Shaping an antibody against a bacterial GIY-YIG protein

A phenylalanine on a helix marks the site studied here, on a bacterial GIY-YIG domain-containing protein. From that ring, the site runs across a strand bearing a glutamate and out to the target's N-terminal loop. The binder is an antibody Fv.

Target sequence: MPRPVIEHCWVYIITNEHHSVLYTGVTSDLPGRVWQHRSGDGSAFTRRYNATRLVYFEQGGNMLAMIAREKQIKSGSRAKKVRLIEGFNPEWKDLCDEIL

Starting design: VH: QVQLVESGGGVVRPGRSLRLSCAASGFPFDEHSMNWVRQAPGKGLEWVAYISLGSAEIYYRDSVKGRFTISRDDSKNTLYLQMNSLRTEDTAVYYCARGYIDKKVRGRFTQAMDVWGLGTTVTVSS VL: DIVMTQSPLSLSVTPGEPASISCRSSQSVVDSFGISYLDWYLQKPGHSPQLLIYLASNRFSGVPDRFSGSGSGTEYTLKISRVEAEDVGVYYCMQSRQVPATFGQGTKLEIK

Structure prediction before any mutation:
């Protein structure tokens, strides 16, 4: 069976108010996952650092491929993550309202 | 200025190989999915291959699967198409095309192609 | 493979008059969020294709507002409210819901 090129698979980056912390995640439900982070139910890391601002996301069609992509981004330098964010979202806007 | 420039086309006999290149400039190449699309003389458009960010996802049309390999070198801002075991039906203008990113479409990337090169011609004939 | 069928294949239009091009898919191109993965391209004579409409109804930057897209499921339409001479070329719909991405056969638009 042909597989969709785009489906419910996302890699995302969230940050805190000062952009000092970058958290990379993968999810099958980007709006729901972002809401969890904003309400403090996301992860210990994002809760500890108040990382609630969605600043980057990529969508794919294959969760296993997107997990591999997440690991690729996580293992990269902060400079690489910043480059991704600034190419996609140069003003570092909170993109949460744009995903609904 | 955002630009894609294809090269590597030519005239070859069936069974031979060619490697197409697409040089990208004016945008952050590593943040876009990329496509090859071809157009046979006097015919319509035909999608050939796709490669996502970080080469995480790679897809081919069935007629080229196993013969063609799409790849990218983000350090050189270059997309490639290695074409092996060429057939006469592979004769076409080959376009490099950039995947569009719309930051405002409700949490979605589109697979639309917003920037296209001028194309490079591949002719496979006996 | 999803087959994309365009209608008509050729269209001759008096300048200033409307034009309508249909695109039908052999199966739905809509994802579980209700997003239609259907794009429209124009290839002007001697040029590379250019994007007009993406995700069924979104006008690409710089495309005049006389172009509009609509549809859902398996039926999609591109409309030009008032055709101008610069609109001459071949129009293609494309689905990207499933691999392989597939184009319609093209609709050639000419000025009468």
């Amino acid at each position: 069976m042909p597989r969709p090129v785009i489906e419910h698979c996302w890699v995302y980056i969230i940050t805190n108010e000062h952009h000092s912390v970058l958290y990379t995640g993968v999810t099958s439900d980007l709006p729901g996952r972002v809401w969890q982070h904003r309400s403090g139910d996301g992860s210990a890391f994002t809760r500890r650092y108040n990382a609630t601002r969605l600043v980057y996301f990529e969508q794919g069609g294959n969760m296993l491929a997107m997990i591999a992509r997440e690991k690729q981004i996580k293992s990269g330098s902060r400079a690489k993550k910043v480059r991704l964010i600034e190419g996609f979202n140069p003003e570092w806007k909170d993109l949460c309202d744009e995903i609904l | 200025q955002v630009q894609l420039v294809e090269s590597g086309g030519g005239v070859v006999r069936p069974g031979r190989s060619l490697r197409l290149s697409c040089a990208a400039s004016g945008f952050p190449f590593d943040e876009h999915s990329m496509n090859w699309v071809r157009q046979a003389p006097g015919k319509g458009l035909e999608w050939v291959a796709y490669i996502s960010l970080g080469s995480a996802e790679i897809y081919y049309r069935d007629s080229v699967k196993g013969r063609f390999t799409i790849s990218r070198d983000d350090s050189k801002n270059t997309l490639y198409l290695q074409m092996n075991s060429l057939r006469t039906e592979d004769t076409a203008v080959y376009y490099c095309a950039r995947g569009y990113i719309d930051k405002k479409v409700r949490g979605r990337f589109t697979q639309a192609m917003d920037v296209w090169g001028l194309g490079t011609t591949v002719t496979v004939s006996s | 493979d999803i087959v994309m069928t365009q209608s008509p294949l050729s269209l001759s239009v008096t300048p200033g008059e409307p034009a309508s091009i249909s695109c039908r898919s052999s199966q739905s191109v809509v994802d579980s969020f209700g997003i239609s993965y259907l794009d429209w391209y124009l290839q002007k004579p001697g040029h590379s294709p250019q994007l007009l409409i993406y995700l069924a109804s979104n006008r690409f930057s710089g495309v005049p507002d006389r172009f509009s897209g609509s549809g859902s499921g398996t039926e999609y339409t591109l409309k030009i409210s008032r055709v101008e001479a610069e609109d001459v070329g071949v129009y293609y719909c494309m689905q990207s819901r499933q691999v392989p991405a597939t184009f319609g056969q093209g609709t050639k638009l000419e000025i009468k």

Every structure, gain, loss and unchanged result below is computed rather than measured. Numbering is sequential along each chain. Each mutant is built on and compared with the current lead, initially the starting design.

Q: What does heavy-chain I101M do?

A: It brings a predicted loss. This CDR-H3 isoleucine rests against target F88, the helical phenylalanine. A branched side chain may fit the ring better than flexible methionine, though the mutant's placement is too uncertain to confirm this.

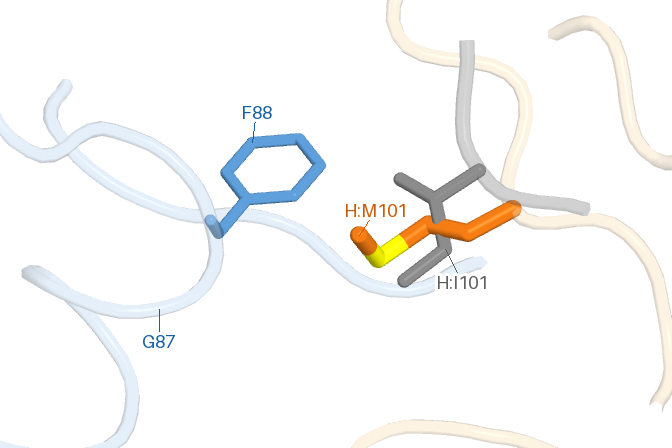
Heavy-chain I101M, with the old side chain gray, the new one orange, and target G87 and F88 blue. Dashes in these pictures mark polar contacts in a single prediction; only those that persist from model to model count as bonds in the text.

Q: How does heavy-chain E57H fare?

A: Predicted binding is much weaker. The CDR-H2 glutamate hydrogen-bonds to the backbone of target G61 and N62 and lies against G60 and A65. The mutant cannot be placed reliably, but a histidine ring probably cannot reproduce a carboxylate's fit to this loop.

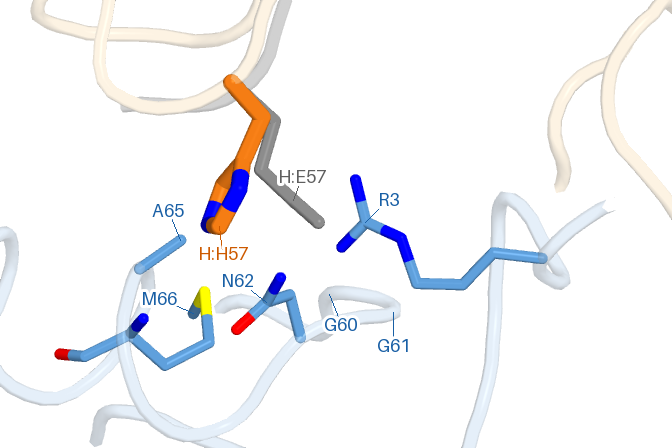
Heavy-chain E57H, overlaid on the lead's pose near target G60, G61, N62 and A65.

Q: What follows from heavy-chain K103Y+K104A?

A: The mutant is less likely to bind, by the model. In CDR-H3, K103 lies against target F88 and hydrogen-bonds to its backbone, while heavy-chain K104 only grazes target E98. The new contacts are uncertain, and neither substitution can be blamed alone.

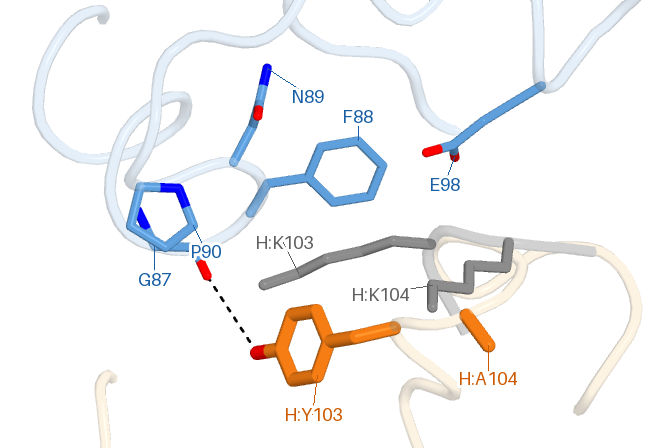
Heavy-chain K103Y+K104A beside target F88 and E98.

Q: What about heavy-chain K103I + light-chain S32L?

A: Predicted binding is about the same, so neither is kept. Isoleucine gives up the hydrogen bond to target F88 but nestles among F57, F88 and L95. In CDR-L1, leucine loses serine's hydrogen bond to target H8 and merely brushes it. Added nonpolar contact may offset the lost bonds.

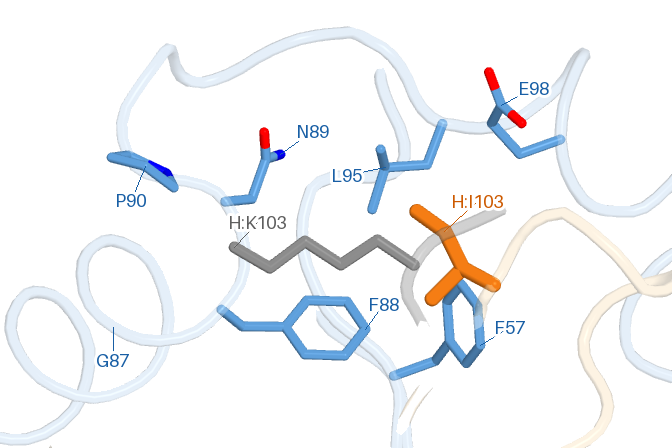
Heavy-chain K103I with target F57, F88 and L95.

Q: What is the effect of heavy-chain L53D?

A: The result is a large predicted loss. This CDR-H2 leucine sits against E58 on the target's strand. No dependable pose emerges for the mutant, but aspartate would plausibly set one negative charge against another while removing nonpolar surface.

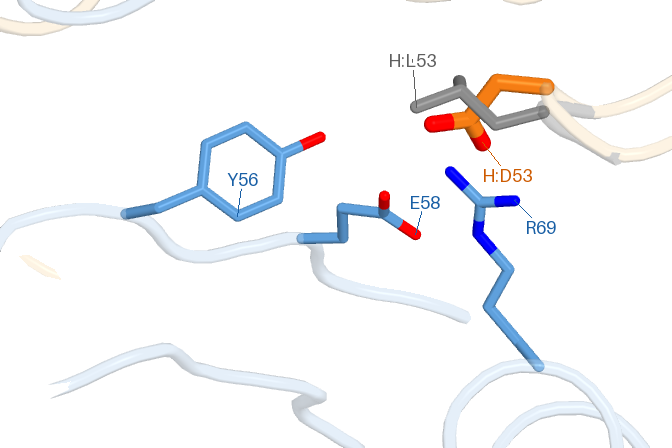
Heavy-chain L53D, overlaid on the lead's pose near target Y56, E58 and R69.

Q: How does heavy-chain E31H+A56W compare?

A: Predicted binding is weaker. In CDR-H1, E31 touches target L84 and G87 and hydrogen-bonds to the L84 backbone. In CDR-H2, A56 scarcely reaches target A65 and R69. Either new ring might crowd a helix, but the pose is unresolved and their effects cannot be separated.

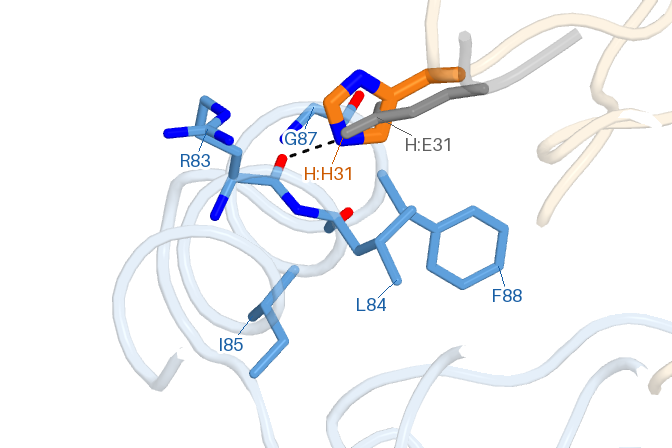
Heavy-chain E31H beside target L84, G87 and F88.

Q: What happens with heavy-chain K103D + light-chain Y37I?

A: By the model, binding becomes far less likely. The lysine engaged target F88, and the CDR-L1 tyrosine leaned on target I6. Aspartate may suit the nonpolar surroundings of F88 poorly, or isoleucine may fall short of I6. No trustworthy structure settles the matter.

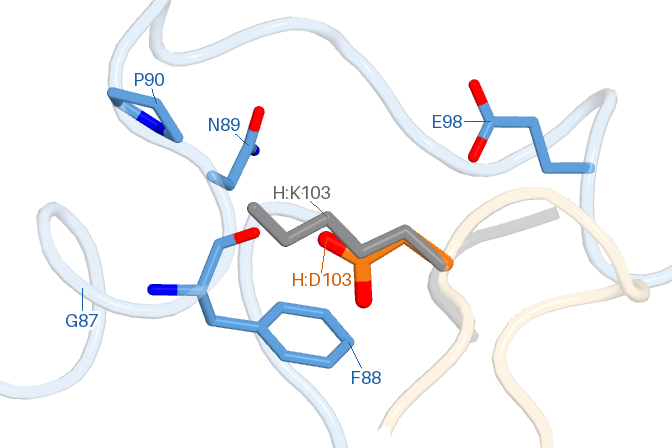
Heavy-chain K103D, overlaid on the lead's pose near target F88 and E98.

Q: What does light-chain F33Y do?

A: It leaves predicted binding essentially unchanged and is not kept. The CDR-L1 phenylalanine contacts target H8 and W10, whereas tyrosine retains only H8. Backbone hydrogen bonds from heavy-chain R106 and G107 to target E98 also disappear, suggesting that they are dispensable.

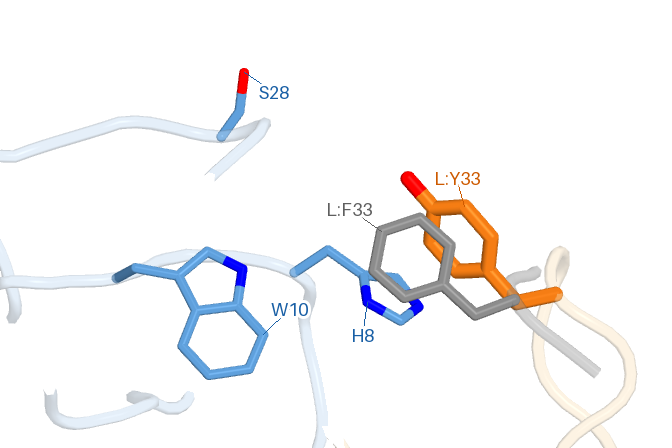
Light-chain F33Y with target H8 and W10.

Q: How does heavy-chain D30K fare?

A: A predicted loss follows. The CDR-H1 aspartate forms a salt bridge with target R83. Lysine would presumably turn that attraction into repulsion, although its position is uncertain.

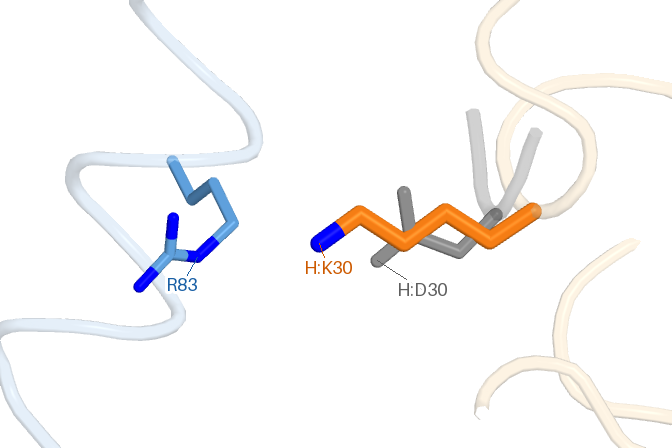
Heavy-chain D30K beside target R83.

Q: What comes of light-chain V99Y?

A: The mutant is about as likely to bind, by the model, and the current lead stays. The CDR-L3 backbone hydrogen bond moves from target R3 to P4, which the tyrosine also leans on. Target R3 gains a salt bridge with heavy-chain D62 and contact with light-chain Q98, but nears the positive heavy-chain K65. The backbone bonds to target E98 are lost, and these changes may cancel out.

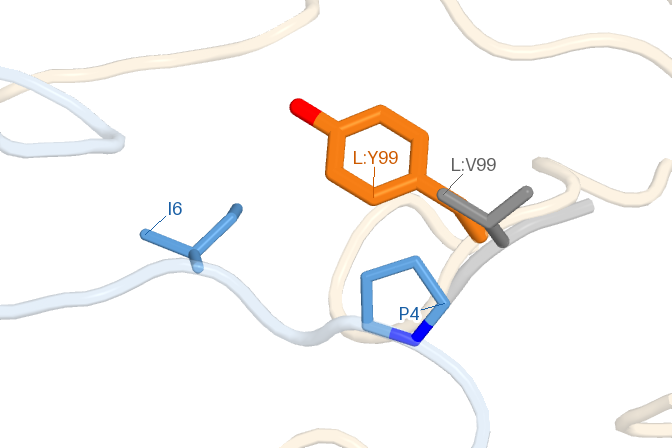
Light-chain V99Y near target P4 and I6, with the old binder overlaid on the new pose.

Q: What about heavy-chain L53Y+V105K?

A: Predicted binding is far weaker. Leucine rested against target E58, while the CDR-H3 valine only skimmed target E98. The mutant has no reliable placement. Together with L53D, this hints that position 53 favors leucine's size and nonpolar character, though the lysine could contribute.

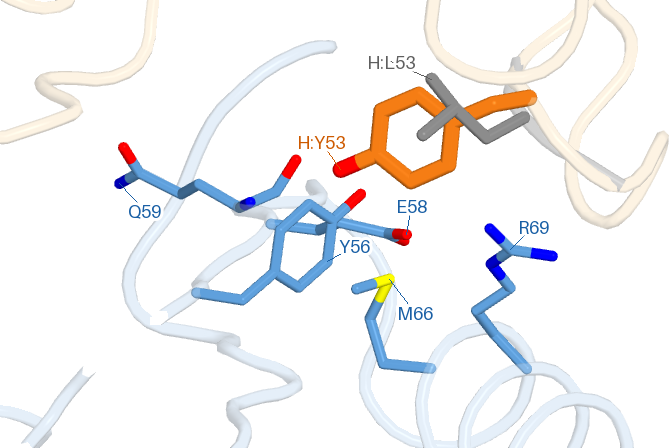
Heavy-chain L53Y, overlaid on the lead's pose near target Y56, E58 and R69.

Q: What is the effect of heavy-chain A56V?

A: It gives a predicted gain and becomes the current lead. Where alanine hardly reached the target helix, valine settles against A65, A68 and R69. Its small branched side chain probably fills space that tryptophan may have overfilled. The gain comes despite lost hydrogen bonds from heavy-chain E57 to the target N62 backbone and from CDR-H3 to target E98.

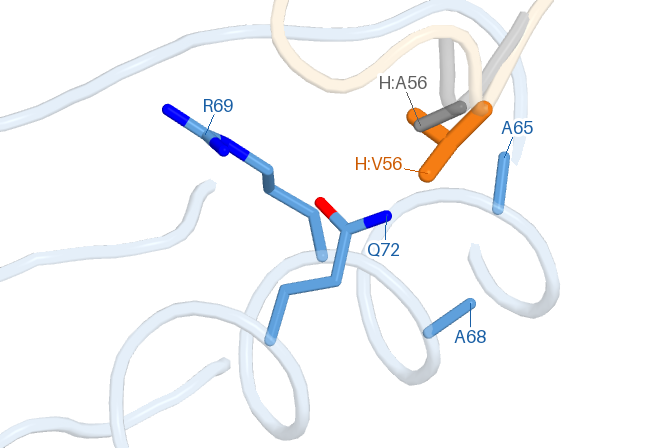
Heavy-chain A56V with target A65, A68 and R69.

Q: How does heavy-chain E31L compare?

A: Predicted binding is stronger, and the substitution joins A56V in the current lead. Just before this change, the glutamate touches target L84 and G87 and hydrogen-bonds to the F88 backbone. Leucine drops the bond but stays against L84 and G87. This largely nonpolar patch likely favors a side chain that can be buried without stripping water from a charge.

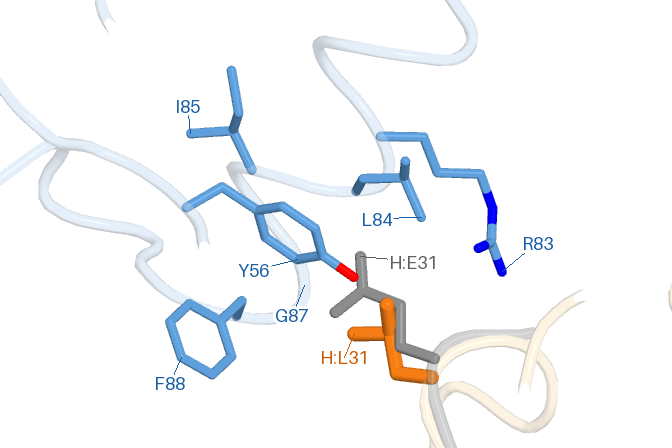
Heavy-chain E31L among target Y56, L84, G87 and F88.

Q: What happens with heavy-chain R108N?

A: Predicted binding holds level, and the substitution is not carried forward. The CDR-H3 arginine only grazes target Q59, and asparagine lightly brushes F57 and Q59. Neither side chain seems to contribute much.

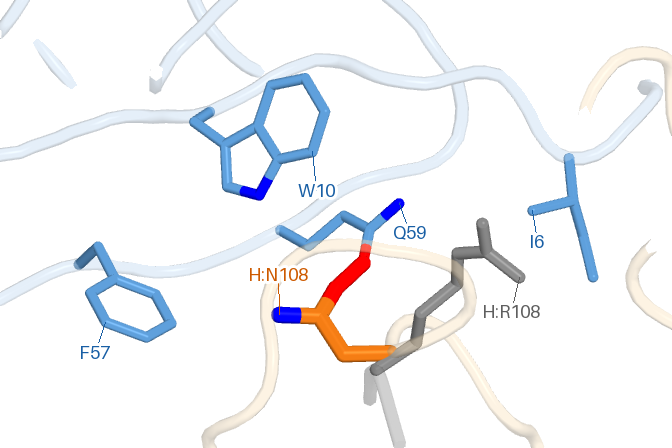
Heavy-chain R108N near target F57 and Q59.

Q: What follows from heavy-chain Y59F + light-chain A101L?

A: The mutant is more likely to bind, by the model, and both substitutions are kept. The CDR-H2 ring trades a faint contact with target N62 for faint ones with R3 and P4. The CDR-L3 leucine just reaches target V5, where alanine had no consistent contact. These touches explain little, so the benefit may be indirect: heavy-chain E57 gains a hydrogen bond to target N62, and heavy-chain Q111 now rests against target V5 and I6. Neither substitution can take sole credit.

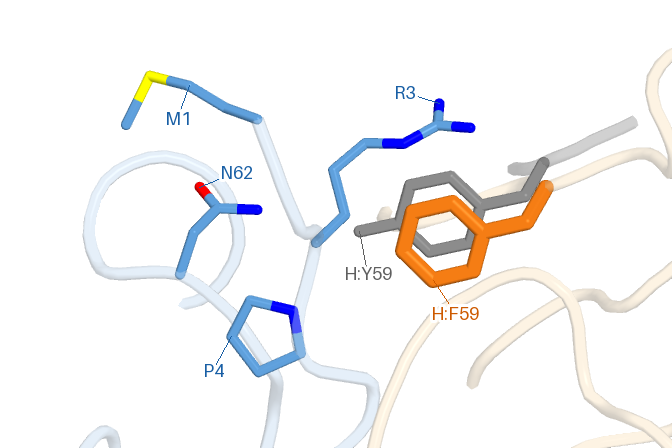
Heavy-chain Y59F with target R3, P4 and N62.

The best design overall carries heavy-chain E31L+A56V+Y59F and light-chain A101L. Its predicted binding is far stronger than the starting design's, and its interface is modelled with moderate confidence.

Final design: VH: QVQLVESGGGVVRPGRSLRLSCAASGFPFDLHSMNWVRQAPGKGLEWVAYISLGSVEIFYRDSVKGRFTISRDDSKNTLYLQMNSLRTEDTAVYYCARGYIDKKVRGRFTQAMDVWGLGTTVTVSS VL: DIVMTQSPLSLSVTPGEPASISCRSSQSVVDSFGISYLDWYLQKPGHSPQLLIYLASNRFSGVPDRFSGSGSGTEYTLKISRVEAEDVGVYYCMQSRQVPLTFGQGTKLEIK

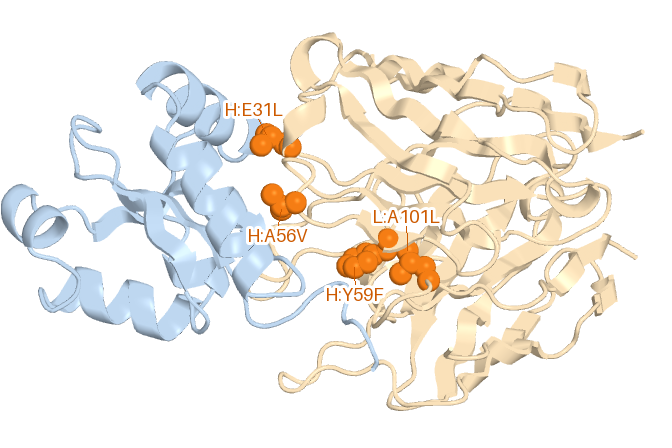
The final complex, with the target pale blue, the binder pale orange and side chains that differ from the start as orange spheres.

For this target, the predictions favor modest nonpolar side chains against the helices: leucine at heavy-chain 31 for target L84, G87 and F88, valine at heavy-chain 56 for target A65, A68 and R69, and isoleucine at heavy-chain 101 for target F88. They also favor keeping heavy-chain L53 against target E58, heavy-chain D30 opposite target R83, and heavy-chain E57 at the target's G61 and N62 loop. Heavy-chain F59 and light-chain L101 are favored as a pair.

Heavy-chain F109 spans the target strand and F88, and light-chain R97 forms a salt bridge with target E7, though neither is varied here. The clearest things to avoid, by the model, are heavy-chain substitutions that put aspartate at 53, histidine at 57, lysine at 30 or methionine at 101. Large rings at heavy-chain 53 or 56 and aspartate at heavy-chain 103 are also suspect, but only on evidence from paired substitutions.